# Antibody Fv design against a DUF2190 family protein

The binder covers a surface of loops and short strand segments, rich in threonine, serine and glycine, on a DUF2190 family protein from Alphaproteobacteria. All structures and binding outcomes described here are computed predictions, not measurements.

Target sequence: MAATHFSGPVQAGTKKDADQTGAANIGSVLLTQTLTLTQNGTTAVTAAFVLPANSQIVGFNVDTVTAWNSGTSDTLTIGTAAAGSQYVGGVSVATAARAAISYTAAELLAMSNIGVNTTVDVTVTPVGTAATAGTTIVTIEYIQAAQ

Starting Fv: VH: DVQLQESGPSLVKPSQTLSLTCSVTGDSITNDYWSWIRKFPGNRLEYMGYVQDEENIYYNPSLKSRISITRDTSKNQYYLDLNSVTTEDTATYYCANQELNYWGQGTLVTVSA VL: DIVLTQSPATLSVTPGNSVSLSCRASQSVIFLLHWYQQKSHESPRLLIKYIHQRESGIPSRFSGSGSGTDFTLSINSVETEDFGMYFCQQAFEEPVTFGGGTKLEIK

A model of the two together, with the target as the first chain:
Amino acid sequence: MAATHFSGPVQAGTKKDADQTGAANIGSVLLTQTLTLTQNGTTAVTAAFVLPANSQIVGFNVDTVTAWNSGTSDTLTIGTAAAGSQYVGGVSVATAARAAISYTAAELLAMSNIGVNTTVDVTVTPVGTAATAGTTIVTIEYIQAAQ
Amino acid sequence: DVQLQESGPSLVKPSQTLSLTCSVTGDSITNDYWSWIRKFPGNRLEYMGYVQDEENIYYNPSLKSRISITRDTSKNQYYLDLNSVTTEDTATYYCANQELNYWGQGTLVTVSA
Amino acid sequence: DIVLTQSPATLSVTPGNSVSLSCRASQSVIFLLHWYQQKSHESPRLLIKYIHQRESGIPSRFSGSGSGTDFTLSINSVETEDFGMYFCQQAFEEPVTFGGGTKLEIK
Repeated sequence: MAATHFSGPVQAGTKKDADQTGAANIGSVLLTQTLTLTQNGTTAVTAAFVLPANSQIVGFNVDTVTAWNSGTSDTLTIGTAAAGSQYVGGVSVATAARAAISYTAAELLAMSNIGVNTTVDVTVTPVGTAATAGTTIVTIEYIQAAQ
Repeated sequence: DVQLQESGPSLVKPSQTLSLTCSVTGDSITNDYWSWIRKFPGNRLEYMGYVQDEENIYYNPSLKSRISITRDTSKNQYYLDLNSVTTEDTATYYCANQELNYWGQGTLVTVSA
Repeated sequence: DIVLTQSPATLSVTPGNSVSLSCRASQSVIFLLHWYQQKSHESPRLLIKYIHQRESGIPSRFSGSGSGTDFTLSINSVETEDFGMYFCQQAFEEPVTFGGGTKLEIK
């Protein structure tokens, strides 16, 4: 199967061309990054996305491929530092499924512009007996502000 | 949906062993951690412990090795044994899943002579 | 063990009015704080997990807030079906512990 490669800028959608006045060619490209987090016994696991300053976060997918099996809980948060929760305030990773995520108004505000913080930290916090299994894939979707 | 149901005697004499059964339907007990919680007169809740398998068991230190939690995967049941009971062990006993969002109906166990 | 202190122990309210229930932890439990309702002769029912996330089927008049050590369950426009016991619960450290409860009763 052949793959399509883009070797230069991609212009998102438009009826606009060089001959038309008053039309603006305003489009955005949705950017993504993916992380994998794997259990480390009783130790919390943190990984980070690195984004340009002033990125707008559109959302996250949290897909647990192998359920985490700590004795009391295995909980994922996403925030501005390890164990932070500014973007995602807690979802279980104890079930092999895509997590249902609901954002509060404060989380949505934080996601709308990350400001000068260029890292987005994903943490799984285990509680209880040591995990022996657990793998979760996190995808961030974001838009970089045009300058 | 997961459903849990406690069963066992409602009256136990002091110094005996309190033995309860939790029957689980709607999921295999091999897929989760399973808990025992009790509620004393006066509305105090105490988390007693959990089991997943023989190597993944937790007991609340307050129970001083009097507690044993075991399972039988062929019956899809797990069990509570509490040794050397006193009248202070009178409580309603609940079984629940790991996240404590599915609870049995509870069973009152009275410890009296 | 982490001690969760709930106040007040009893709260009398006329239906239609709003109330707030307090839970204070003896140390930070970060975001691992949950709220349960228990009516007479029933099992505990999970209302809110992770401080503010309502469980499926829980009315929007219930909300949670707080952080670290100080947490609040709010009930806007209390309905007669809301009377009963309310417990907070931490899952940050073993053993899992519960607050002493707040009884919400009709005035």

Residues are numbered sequentially along each chain. Initially, the heavy chain meets target Asn69 to Thr72, Ser92 and Thr129, while the light chain lies across target Thr72, Thr75, Thr77, Gly90, Thr104 and Gly128. Each variant is compared with the parent sequence, the best design up to that point.

Variant 1. Heavy-chain Y50H is combined with light-chain L32M and Y50L. Heavy-chain Tyr50, in CDR-H2, rests against target Gly71 and Thr129 and hydrogen-bonds to the latter's backbone. Light-chain Leu32 (CDR-L1) and Tyr50 (CDR-L2) cover target Thr75, with the tyrosine also hydrogen-bonding to it and touching Gly90. Predicted affinity decreases. The complex cannot be modelled reliably, so the new contacts are unknown and no single mutation can be blamed.

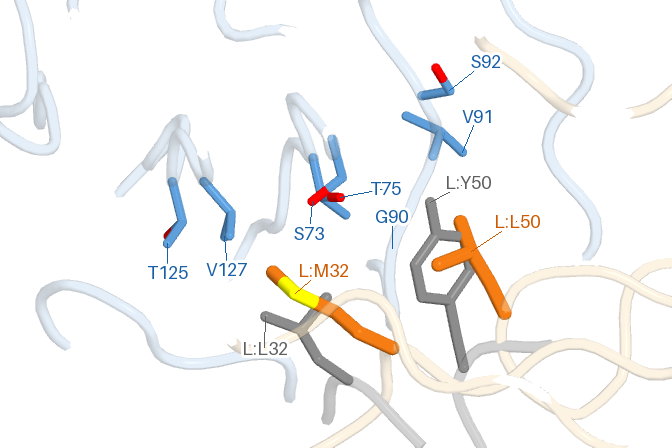
Light-chain Y50L and L32M are shown near target Thr75, Gly90 and Ser92, with old side chains gray, new ones orange and target residues blue. Here and below, any dashes link polar atoms that lie close in one sampled model; the text follows the consensus of the predictions, so the two can differ.

Variant 2. The mutations are heavy-chain Y50G and N56R and light-chain Q53E and F92Y. In CDR-H2, Tyr50 covers target Gly71 and Thr129, while Asn56 grazes Thr129 and Ala130. Light-chain Gln53 (CDR-L2) hydrogen-bonds to the target Gly90 backbone, and Phe92 (CDR-L3) brushes target Val127. The combination decreases predicted affinity. No dependable binding geometry emerges, though losing the heavy-chain tyrosine ring is a plausible contributor.

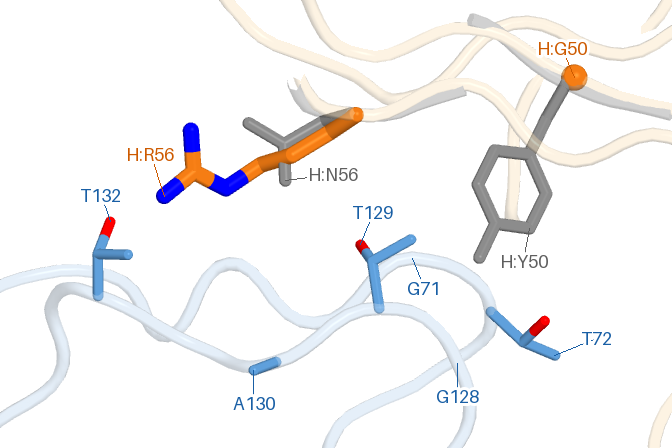
Heavy-chain N56R and Y50G are overlaid on the parent pose beside target Gly71, Thr129, Ala130 and Thr132.

Variant 3. Heavy-chain Y50N replaces the same tyrosine, alongside light-chain F31L, L32A and V96R. In CDR-L1, Phe31 lies on target Thr75 and Thr77, and Leu32 on Thr75, while Val96 in CDR-L3 just reaches target Thr72. Here predicted affinity decreases. The Fv's placement is uncertain; smaller side chains may cover the threonines less well, or arginine may fit poorly.

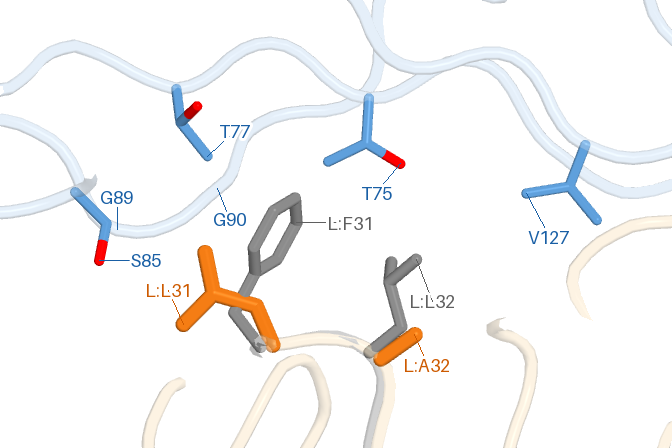
Light-chain F31L and L32A are overlaid on the parent pose near target Thr75, Thr77 and Gly90.

Variant 4. Light-chain V96H alone puts an imidazole ring where valine lightly touches target Thr72. The result is a decrease in predicted affinity. Without a trustworthy model of the complex, poor tolerance of bulk or polarity is only an inference.

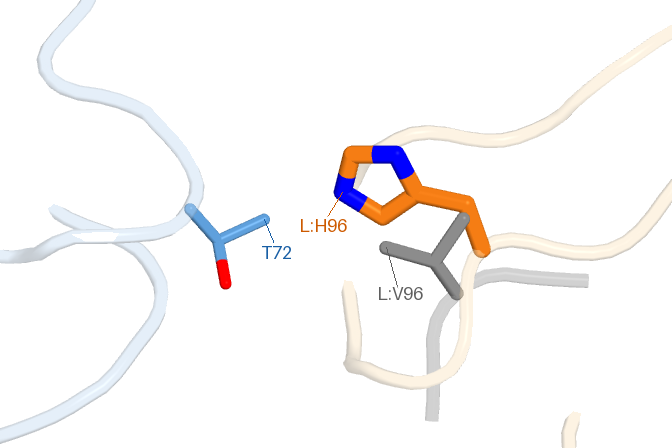
Light-chain V96H is shown with target Thr72.

Variant 5. Light-chain V96Y exchanges that valine, at the edge of target Thr72, for a larger aromatic residue. Predicted affinity decreases, and the binding geometry is again unresolved. This part of CDR-L3 usually lies near the heavy chain, so a ring could disturb the way the binding loops sit together.

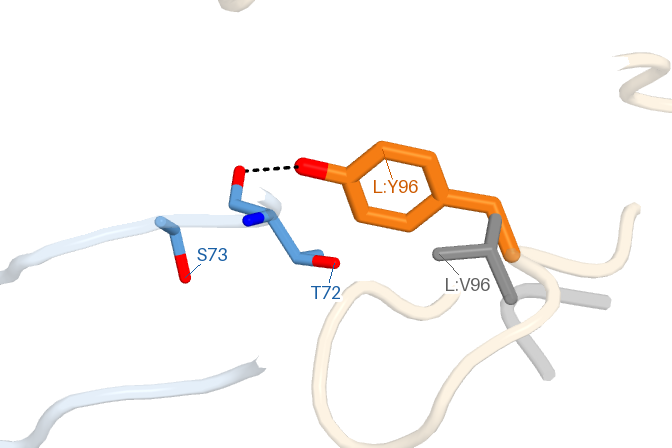
Light-chain V96Y is shown with target Thr72 and Ser73.

Variant 6. Heavy-chain Y50F accompanies light-chain Y50F, Q53R and E94I. Each original residue hydrogen-bonds to the target: respectively to the Thr129 backbone, Thr75, the Gly90 backbone and Thr72. Light-chain Glu94, in CDR-L3, also contacts target Gly128. Together these mutations decrease predicted affinity. No reliable pose is found, but removing hydroxyls and a carboxylate probably suits this polar surface poorly.

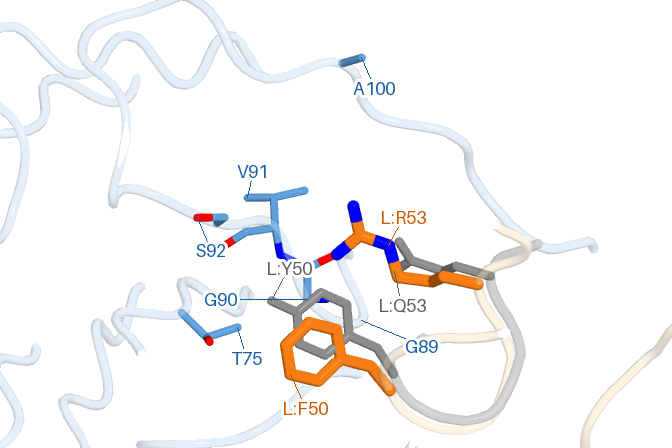
Light-chain Y50F and Q53R are overlaid on the parent pose near target Thr75, Gly90 and Ser92.

Variant 7. Light-chain A91Q lengthens a CDR-L3 residue that only skims target Thr72, Ser73 and Val127. Predicted affinity increases greatly, and this becomes the parent sequence. Glutamine makes the same marginal contacts, while heavy-chain Glu99 loses its hydrogen bond to target Ser92. The contacts do not explain the gain.

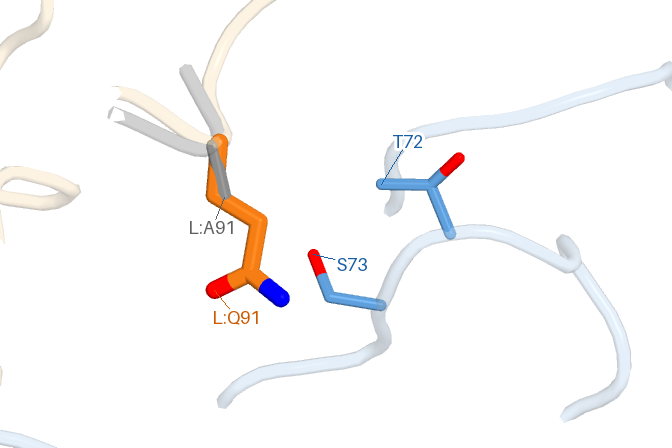
Light-chain A91Q is shown beside target Thr72 and Ser73.

Variant 8. Heavy-chain Y33I, N56R and Q98R come with light-chain F31I. In the parent sequence, heavy-chain Tyr33 (CDR-H1) lies against target Gly71, and Asn56 grazes target Asn69 and Gly71. Heavy-chain Gln98 (CDR-H3) hydrogen-bonds to the target backbone at Gly71 and Thr72, while light-chain Phe31 covers target Thr75 and Thr77. Predicted affinity increases, and all four mutations are carried forward. Heavy-chain Arg98 forms a salt bridge with target Asp74, hydrogen-bonds to the Trp68 and Ser70 backbone, and lies along Gly71, Thr72 and Ala94. Heavy-chain Arg56 hydrogen-bonds to target Thr132, heavy-chain Ile33 meets Asn69 and Gly71, and light-chain Ile31 keeps Thr77. Heavy-chain Tyr50 and Glu99 regain their starting hydrogen bonds. Arginine's reach and charge plausibly suit the acid and backbone carbonyls here, although no mutation is isolated.

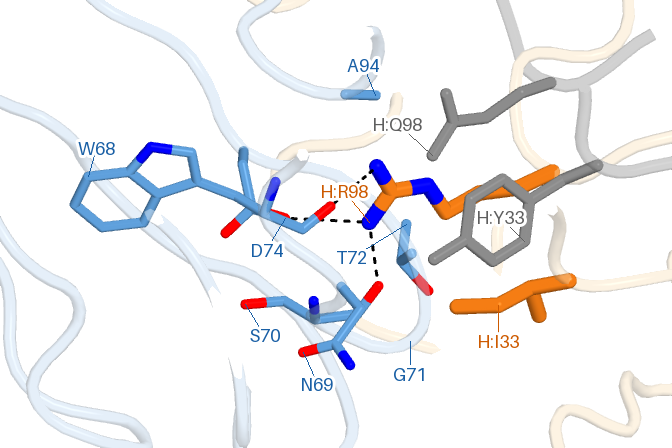
Heavy-chain Q98R and Y33I are shown with target Trp68 to Thr72, Asp74 and Ala94.

Variant 9. Heavy-chain I33Y and R98N are paired with light-chain Q91A. The isoleucine contacts target Asn69 and Gly71, the arginine engages Asp74 and the nearby backbone, and the glutamine now rests on Thr72. A large decrease in predicted affinity follows. Heavy-chain Asn98 hydrogen-bonds only to the target Gly71 backbone, heavy-chain Tyr33 adds a bond to the Asn69 backbone, and light-chain Ala91 makes glancing contacts. Losing the salt bridge is a likely cause, but the other mutations may contribute.

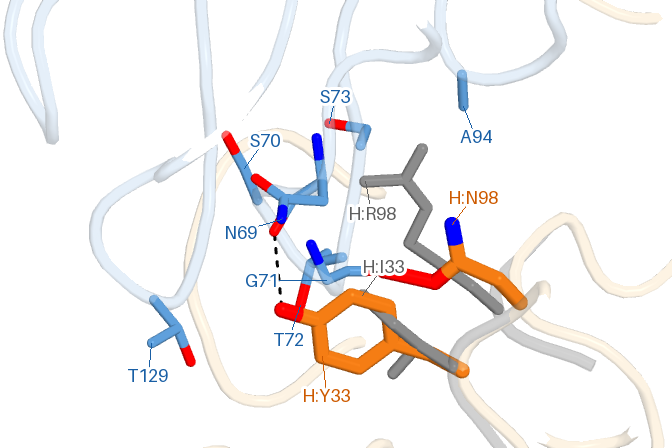
Heavy-chain R98N and I33Y are shown near target Asn69, Gly71 and Thr72.

Variant 10. Light-chain F92Y adds a hydroxyl to a ring that brushes target Val127. Predicted affinity is essentially unchanged, and the parent sequence stays. Tyrosine makes the same faint contact, suggesting that its hydroxyl finds no useful partner.

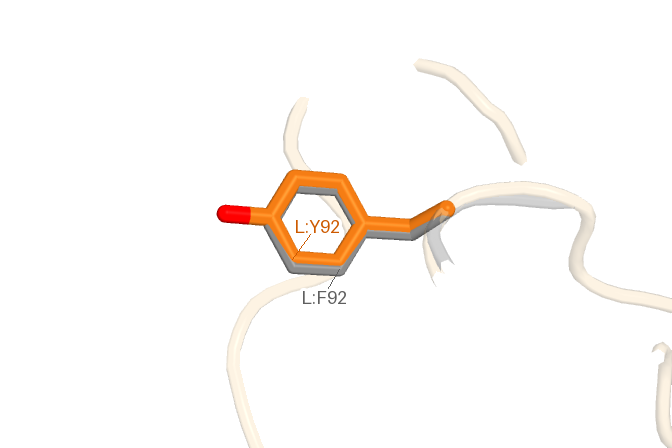
Light-chain F92Y is shown with no target residue close enough to be drawn.

Variant 11. Heavy-chain R98N, at the partner of target Asp74, joins light-chain I31S and Y50D. Light-chain Ile31 touches target Thr77, while light-chain Tyr50 covers Thr75, Gly90 and Val91 and hydrogen-bonds to the Ser92 backbone. Predicted affinity decreases sharply, and the Fv shifts on the target. Heavy-chain Asn98 and light-chain Ser31 bond to the target backbone at Gly71 and Gly90 respectively, but light-chain Asp50 scarcely reaches Ser92. The new hydrogen bonds apparently cannot replace the lost packing and salt bridge.

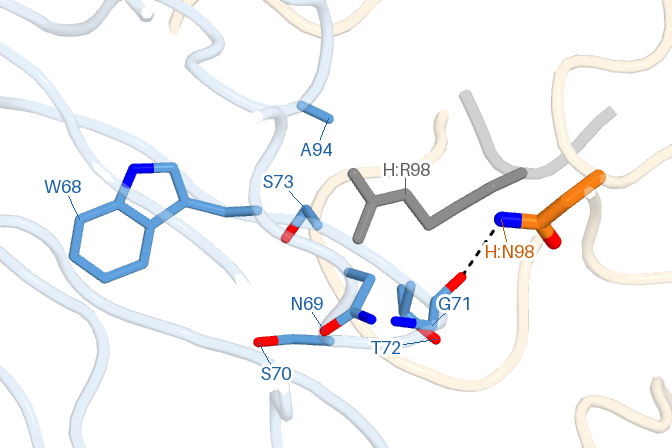
Heavy-chain R98N is shown with target Trp68 to Ser73 and Ala94.

Variant 12. Heavy-chain Y50D alone replaces the ring that spans target Gly71 and Thr129 and hydrogen-bonds to the Thr129 backbone. This mutation greatly decreases predicted affinity. Aspartate loses Thr129 and hardly reaches Gly71. Tyrosine probably supplies both a flat face and a well-placed hydroxyl, consistent with the losses in combinations carrying histidine, glycine, asparagine or phenylalanine here.

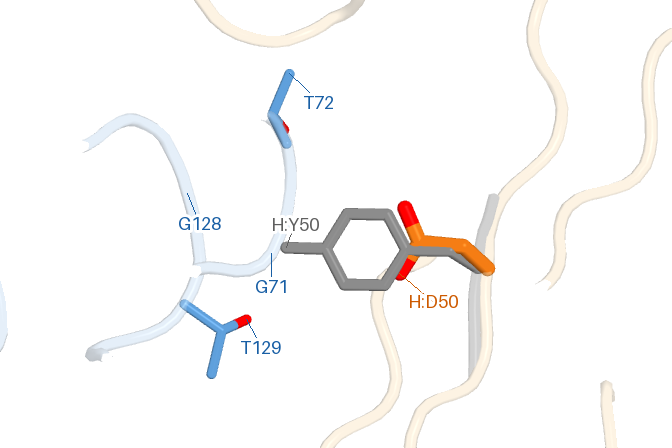
Heavy-chain Y50D is shown near target Gly71, Thr72, Gly128 and Thr129.

Variant 13. The mutations are heavy-chain T30S, I33Y and Q52Y and light-chain I31F. In the heavy chain, Thr30 (CDR-H1) has no stable target contact, Ile33 meets target Asn69 and Gly71, and Gln52 (CDR-H2) meets Asn69. Light-chain Ile31 sits on target Thr77. Predicted affinity decreases steeply. Heavy-chain Ser30 remains off the interface and Tyr52 only grazes Asn69, although heavy-chain Tyr33 bonds to the Asn69 backbone and light-chain Phe31 adds target Thr75. Heavy-chain Arg98 loses its packing against target Gly71. The added rings may displace neighbouring residues, but the contacts offer no clear explanation.

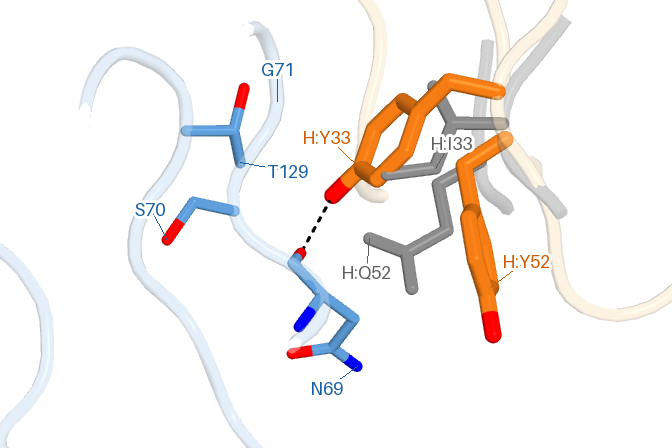
Heavy-chain I33Y and Q52Y are shown with target Asn69, Ser70, Gly71 and Thr129.

Variant 14. Light-chain I30T, Q91A and F92Y alter a CDR-L1 isoleucine with no persistent target contact, the glutamine on target Thr72 and the ring near target Val127. Predicted affinity increases, making this the parent sequence. The threonine stays off the interface, the alanine and tyrosine touch it only lightly, and heavy-chain Arg56 loses its hydrogen bond to target Thr132. These contacts leave the gain unexplained. Light-chain Gln91, valuable earlier, appears dispensable in this background.

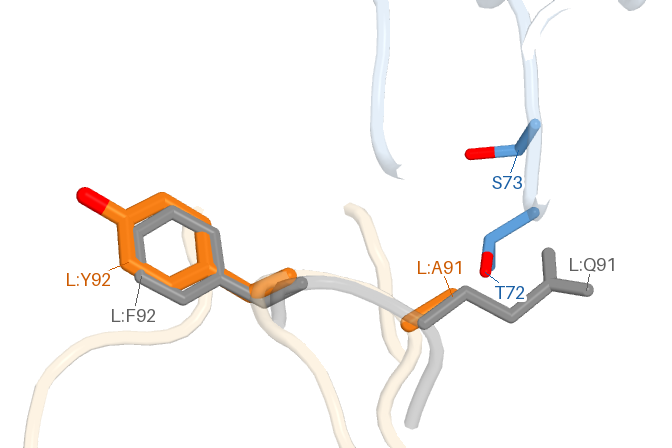
Light-chain Q91A and F92Y are shown near target Thr72 and Ser73.

Variant 15. Light-chain V96A trims the valine that just reaches target Thr72. Predicted affinity decreases. Alanine makes no consistent target contact. Since histidine and tyrosine also fare worse, valine's intermediate size may help support the loop.

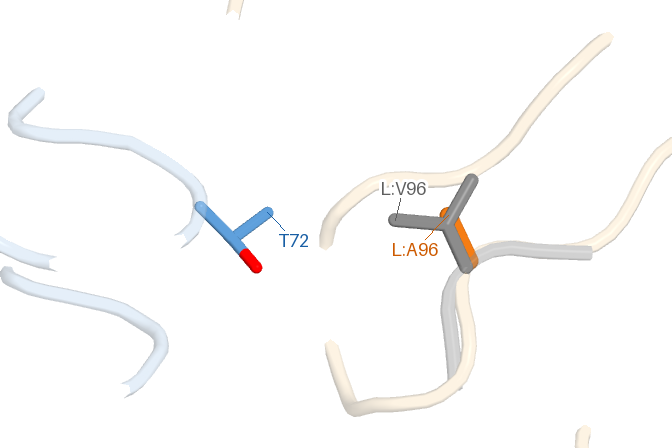
Light-chain V96A is shown with target Thr72.

The best design is variant 14, whose predicted affinity is far above that of the start and whose interface is modelled with confidence. It carries heavy-chain Y33I, N56R and Q98R and light-chain I30T, F31I and F92Y.

Final Fv: VH: DVQLQESGPSLVKPSQTLSLTCSVTGDSITNDIWSWIRKFPGNRLEYMGYVQDEERIYYNPSLKSRISITRDTSKNQYYLDLNSVTTEDTATYYCANRELNYWGQGTLVTVSA VL: DIVLTQSPATLSVTPGNSVSLSCRASQSVTILLHWYQQKSHESPRLLIKYIHQRESGIPSRFSGSGSGTDFTLSINSVETEDFGMYFCQQAYEEPVTFGGGTKLEIK

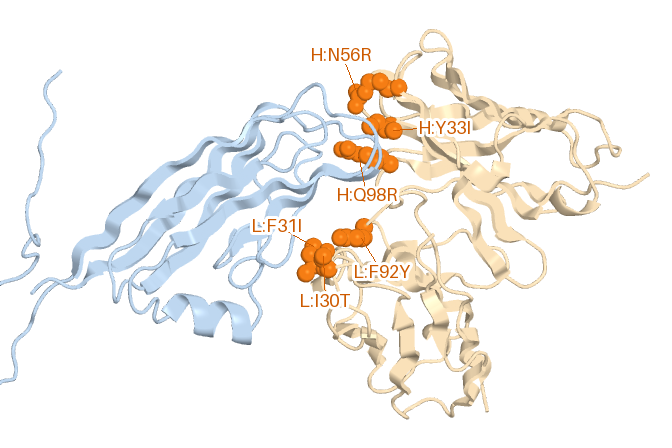
The final complex is shown with the target pale blue, the binder pale orange and side chains that differ from the start as orange spheres.

The predictions favor a binder that covers this target's small residues and hydrogen-bonds to its exposed backbone. The clearest case is heavy-chain Tyr50, spanning target Gly71 and Thr129. Evidence from combined mutations supports a long, positive side chain at heavy-chain position 98, where arginine reaches target Asp74. It also supports heavy-chain Arg56, which ends up bonded to the target Asn69 and Ala130 backbone, and isoleucine at heavy-chain 33 and light-chain 31.

The favored light chain keeps Leu32 and Tyr50 over target Thr75, polar Gln53 and Glu94 bonded to target Gly90 and Thr72 respectively, and valine at position 96. The predictions disfavor replacing either Tyr50 with a short polar residue, shortening heavy-chain Arg98, adding several aromatic rings at once, or resizing light-chain Val96. Preferences at light-chain position 91 appear to depend on the surrounding sequence and cannot be read from contacts alone.